Designing a nanobody against an Xre/MbcA/ParS-like antitoxin domain

The surface this nanobody covers is made up of a loop rich in glycine and proline near the start of the target chain, together with the faces of several helices. The target is an antitoxin Xre/MbcA/ParS-like toxin-binding domain-containing protein from an unclassified member of the Parcubacteria group. All structures and outcomes here are model predictions, untested by experiment.

Target sequence: MCEIEGGPPRSPEQVEFLTRITNCLSGTYNSKGILEWFFRAREELKGKSPADILFANSDWKPENPEPQLILQLAQSLCGPGDST

Starting nanobody: EVQLLESGGGLVQAGDSLRLSCAASGRVVILYPMGWFRQAPGKEREFVAAINPLGDSTYYADSVKGRFTISRDNAKNTVYLQMNSLKPEDTAIYYCAANTSYFGRLSARPEKYDYWGQGTQVTVSS

Residues are numbered sequentially along each chain, without an antibody numbering scheme. Each trial makes substitutions in the nanobody's binding loops (CDR1, CDR2 and CDR3) and is compared with the best design so far. The starting nanobody has no reliable predicted position on the target.

What does Y32F do in CDR1? It comes out far ahead in the prediction and is carried forward. The nanobody now settles into a defined position, with Phe32 against the target's Leu18. Only a hydroxyl has been removed, which suggests that this greasy spot suits a ring with no polar group to bury.

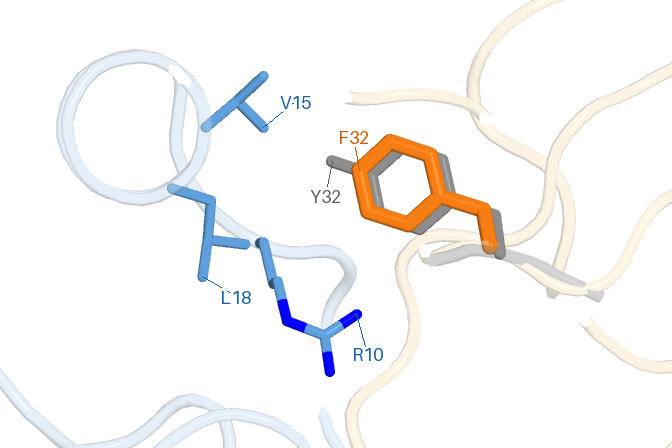
Y32F beside target Arg10, Val15 and Leu18, with the old side chain gray, the new one orange and target residues blue. The close-ups each come from a single predicted structure, whose polar contacts are dashed; a bond that most other predictions lack is treated as absent in the text.

How do R27S and L31W fare together? The pair is predicted to bind far worse, and the complex becomes uncertain. Arg27 had hydrogen-bonded to the target's Ser26, while Leu31 lay against its Phe38 and Phe55. Serine may be too short or tryptophan too bulky, but this trial cannot separate the two.

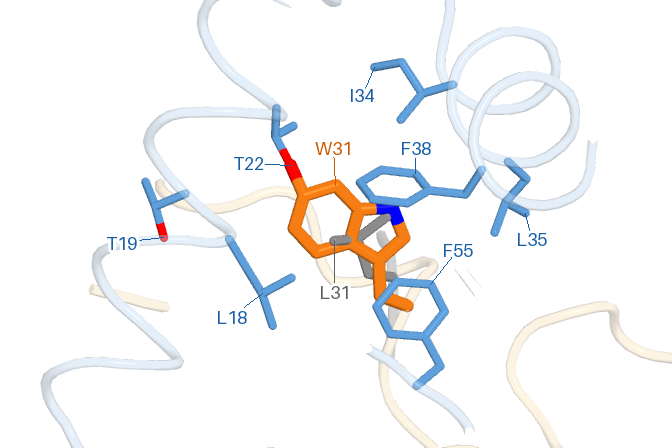
L31W among target Leu18, Thr22, Ile34, Leu35, Phe38 and Phe55.

What about R27I alone? It falls far behind in the prediction, with no dependable binding position. Isoleucine cannot replace arginine's hydrogen bond to the target's Ser26, and its short, branched side chain probably suits this polar spot poorly.

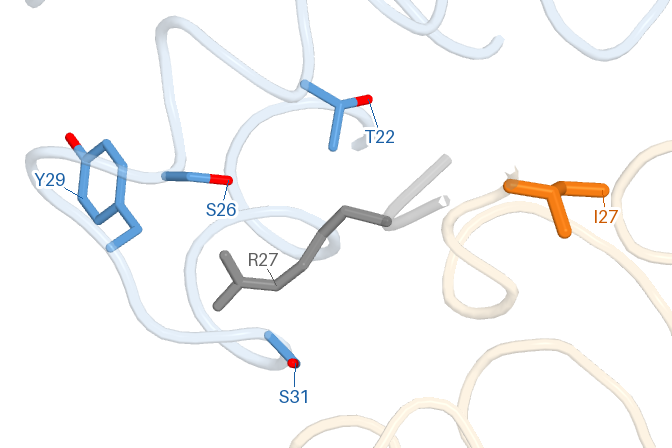
R27I laid onto the earlier design's pose, near target Thr22, Ser26, Tyr29 and Ser31.

What happens with V28H and K112Y? Predicted binding is much worse, and the model cannot place the nanobody reliably. Val28 had nestled against the target's Leu18 and Thr19, whereas Lys112 in CDR3 only grazed its Glu5 and Gly6. A larger, more polar histidine may disturb the closer contact, though either substitution could be responsible.

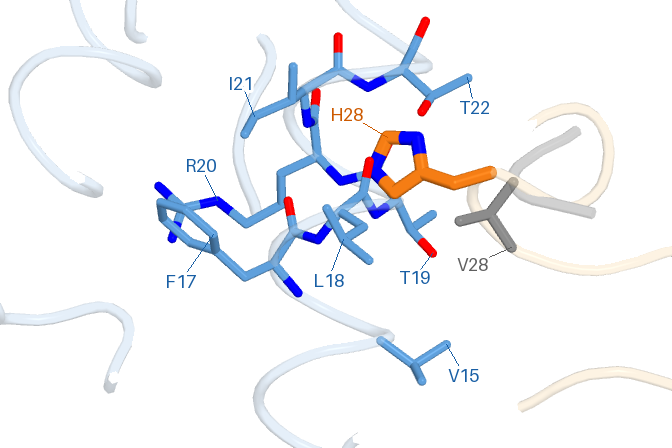
V28H laid onto the earlier design's pose, near target Val15, Leu18, Thr19 and Thr22.

How does V28Y do by itself? It comes out far behind in the prediction, again without a settled complex. The space beside the target's Leu18 and Thr19 seems to fit a compact valine and leave little room for a ring.

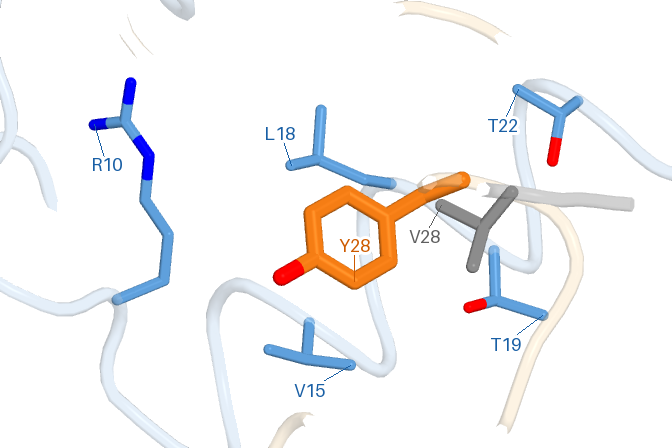
V28Y near target Arg10, Val15, Leu18, Thr19 and Thr22.

What is the effect of R109Y in CDR3? The prediction is about level, so the best design so far stays. Arg109's salt bridge with the target's Glu5 gives way to a faint contact between tyrosine and the target's Cys2 and Glu3. That charge pair appears dispensable, perhaps because water competes for it.

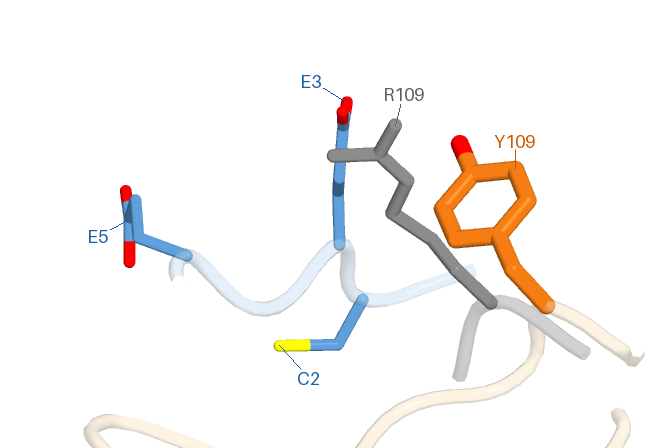
R109Y near target Cys2, Glu3 and Glu5.

Where do I30K and F103M lead? This variant is predicted to bind far worse and has no reliable placement. Ile30 had rested on the target's Ser31 and Ile34, and Phe103 had just brushed its Phe55. Putting a charge on a partly hydrophobic patch is a plausible cause, but the loss of the ring could also matter.

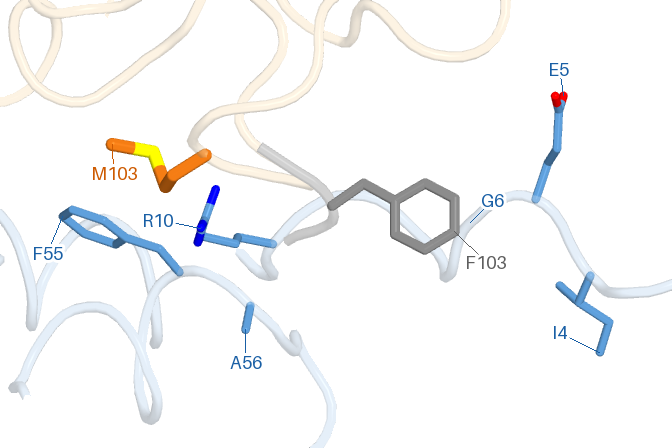
F103M laid onto the earlier design's pose, near target Glu5, Gly6, Arg10, Phe55 and Ala56.

What comes of pairing T100E with K112Y? The pair lands far behind in the prediction, leaving the complex uncertain. Thr100 had sat against the target's Arg10 and hydrogen-bonded to it, including to its backbone. Glutamate might look like a good partner for arginine, yet it may be too long to preserve that arrangement. Since K112Y is never tried alone, its share is unknown.

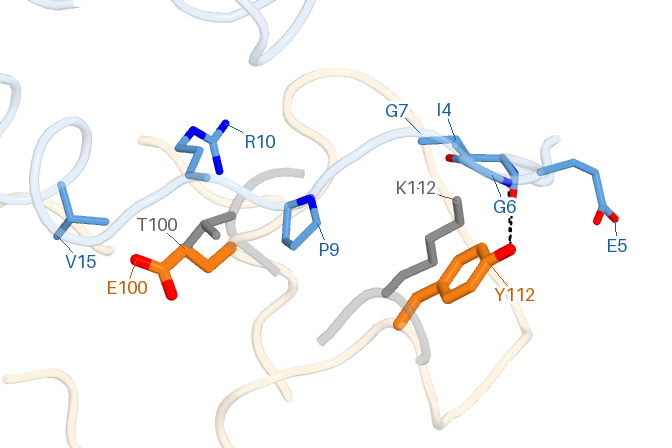
T100E and K112Y near target Glu5, Gly6, Gly7, Pro9 and Arg10.

What do S101A and Y102F do together? They are predicted to bind better, and both are kept. Ser101 had a backbone hydrogen bond to the target's Arg10, while Ala101 lies against its Pro9. The ring at 102 moves from the target's Ala56 to Glu5, and Phe32 loses contact with the target's Leu18. Shedding two hydroxyls may let CDR3 sit more comfortably on the target loop, though neither substitution can take the credit alone.

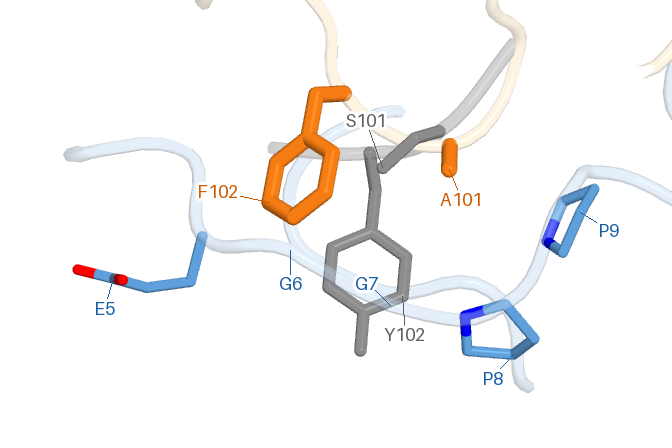
S101A and Y102F near target Glu5, Gly6, Gly7, Pro8 and Pro9, with the old binder laid onto the new pose.

How does R27K compare? Predicted binding is essentially unchanged, and arginine stays. Arg27 now lies along the target's Thr22, and lysine reaches both Thr22 and Ser26. Elsewhere, Phe102 gains contacts with the target's Arg10, Leu18 and Phe55, while Arg105 loses a salt bridge to its Glu3. Given the earlier isoleucine result, position 27 seems to prefer a long side chain with a charged tip.

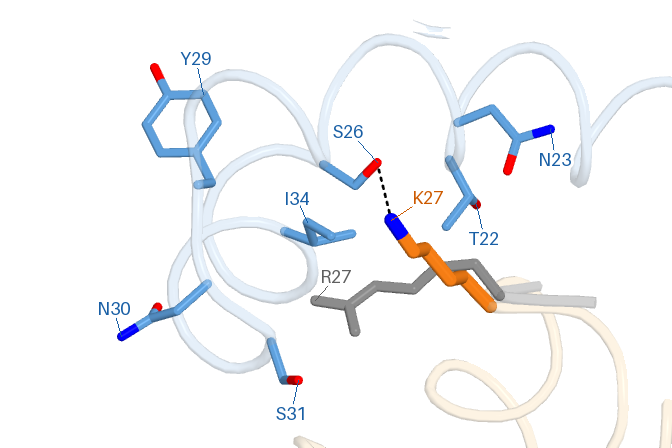
R27K near target Thr22, Asn23, Ser26, Ser31 and Ile34.

What if L31W is combined with R105W? The prediction puts this variant far behind, with no trustworthy placement. Leu31 had fitted among the target's Leu18, Phe38 and Phe55, and Arg105 had formed a salt bridge with its Glu3. Both variants carrying Trp31 fare badly, which hints at crowding, but each also carries a second substitution.

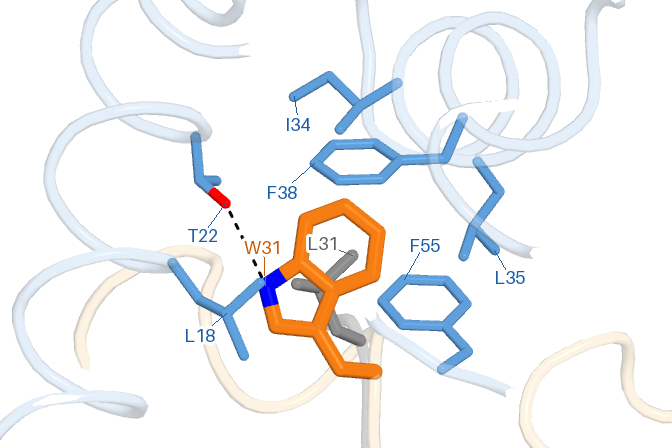
L31W among target Leu18, Thr22, Ile34, Leu35, Phe38 and Phe55.

How do L54A and D114M turn out? They come out ahead in the prediction and join the best design so far. In CDR2, Leu54 had leaned on the target's Lys32 and Leu35, while alanine only skims Leu35. In CDR3, Asp114 had touched the target's Pro9, while methionine reaches Ser11 and Pro12. Lys112 also gains a hydrogen bond to the backbone of the target's Gly7, and Arg105 trades its Glu3 salt bridge for contact with Glu5. A nonpolar side chain plausibly suits the proline surface, but the gain belongs to the pair.

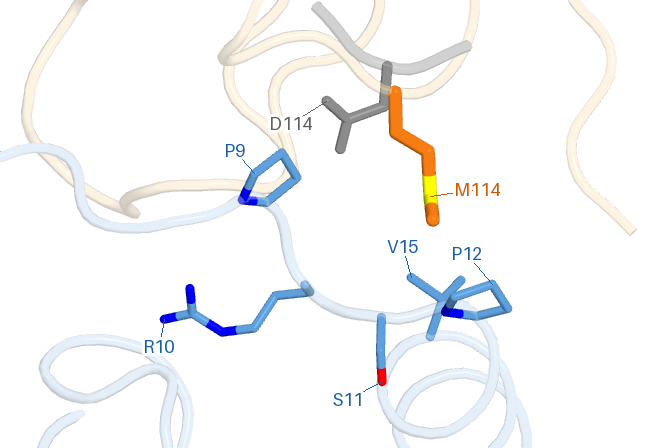
D114M near target Pro9, Arg10, Ser11, Pro12 and Val15.

What does Y115L change? It is predicted to bind worse. Tyr115 had covered the target's Val15, whereas leucine makes no lasting contact, and a new contact between Met114 and the target's Pro9 does not compensate. The ring probably supplies reach that leucine lacks.

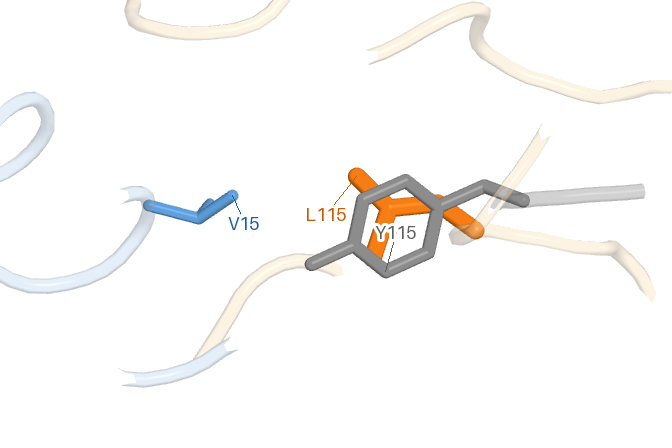
Y115L near target Val15.

What follows from T100I? It comes out far behind in the prediction. Isoleucine still touches the target's Arg10, but Thr100's hydrogen bonds to that residue's backbone are gone, including the one between the two main chains. Met114 and Tyr115 also lose the target's Ser11 and Val15, respectively. Threonine's small size and hydroxyl seem to hold CDR3 in register, which would fit the glutamate variant too.

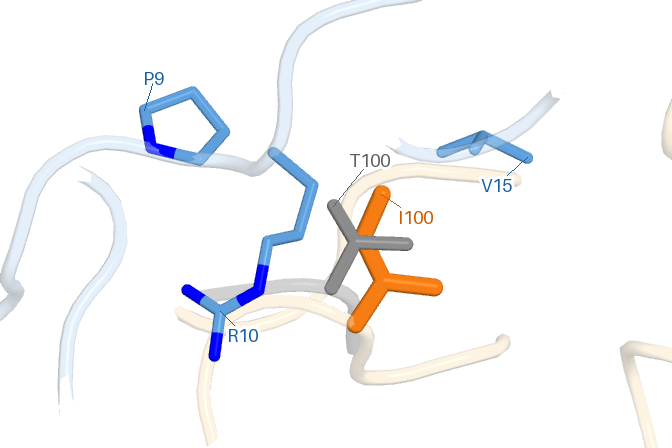
T100I near target Pro9, Arg10 and Val15.

How does the design respond to F32Y with Y115F? It is predicted to bind much worse. Phe32 had pressed against the target's Val15, while tyrosine only grazes Arg10, Val15 and Leu18. Phe115 keeps its contact with the target's Val15. Met114 loses the target's Ser11, and Phe102 picks up its Gly7, Ala56 and Asn57. The first trial makes the restored hydroxyl at 32 the likelier cause, although Y115F may contribute.

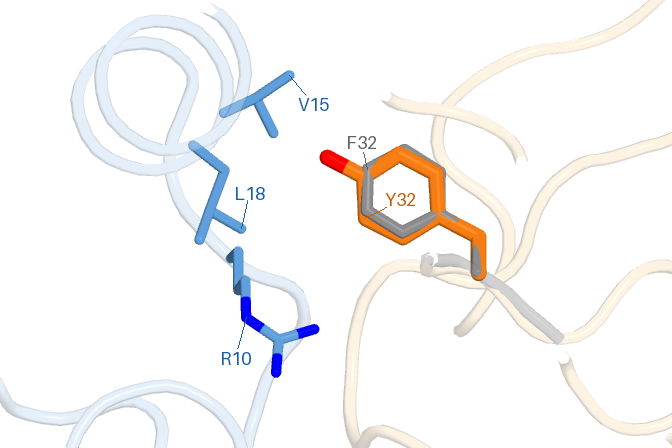
F32Y near target Arg10, Val15 and Leu18.

What does G104S do? It comes out ahead in the prediction and is kept. Neither glycine nor serine makes a persistent target contact here, so direct contacts do not explain the gain. Phe103, however, now meets the target's Arg10 and Leu18, while Arg105 leaves its Glu5. Serine may restrict the loop's flexibility in a way that seats the neighbouring ring.

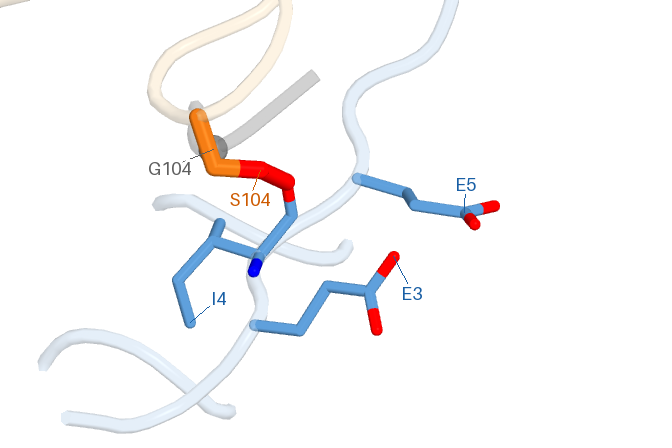
G104S near target Glu3, Ile4 and Glu5.

The best design overall carries Y32F, L54A, S101A, Y102F, G104S and D114M. It is predicted to bind far better than the starting nanobody, and its interface is modelled with confidence.

Final nanobody: EVQLLESGGGLVQAGDSLRLSCAASGRVVILFPMGWFRQAPGKEREFVAAINPAGDSTYYADSVKGRFTISRDNAKNTVYLQMNSLKPEDTAIYYCAANTAFFSRLSARPEKYMYWGQGTQVTVSS

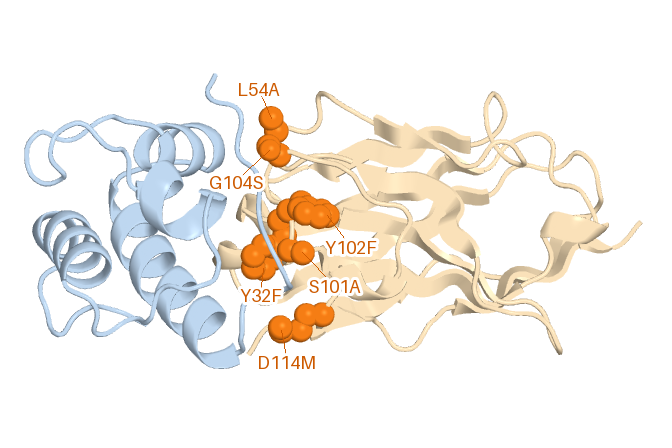
The whole final complex, with the target pale blue, the binder pale orange and side chains that differ from the start as orange spheres.

Against the target's helices, the predictions favor well-fitted nonpolar side chains. In CDR1, these are a compact Val28 on the target's Leu18 and Thr19, Ile30 on Ser31 and Ile34, Leu31 on Phe38 and Phe55, and a hydroxyl-free Phe32 on Val15. The binder's Pro53 covers the target's Leu35, Phe103 spans Arg10, Leu18 and Phe55, and Tyr115 adds a ring on Val15. Binder position 27 does equally well with arginine or lysine.

Along the target's loop, the predictions favor Thr100, whose backbone hydrogen-bonds with that of the target's Arg10, and serine over glycine at binder position 104. They also favor Ala101 on the target's Pro9, Phe102 on Gly6, and Met114 on Ser11 and Pro12, though each of these arrived as part of a pair. Salt bridges to the target's Glu3 and Glu5 appear optional.

The substitutions to avoid, on these predictions, are isoleucine at 27, tyrosine at 28 or 32, isoleucine at 100 and leucine at 115. Serine at 27, histidine at 28, lysine at 30, tryptophan at 31 or 105, glutamate at 100, methionine at 103, tyrosine at 112 and phenylalanine at 115 appear only in pairs that fare badly, so their individual effects remain uncertain.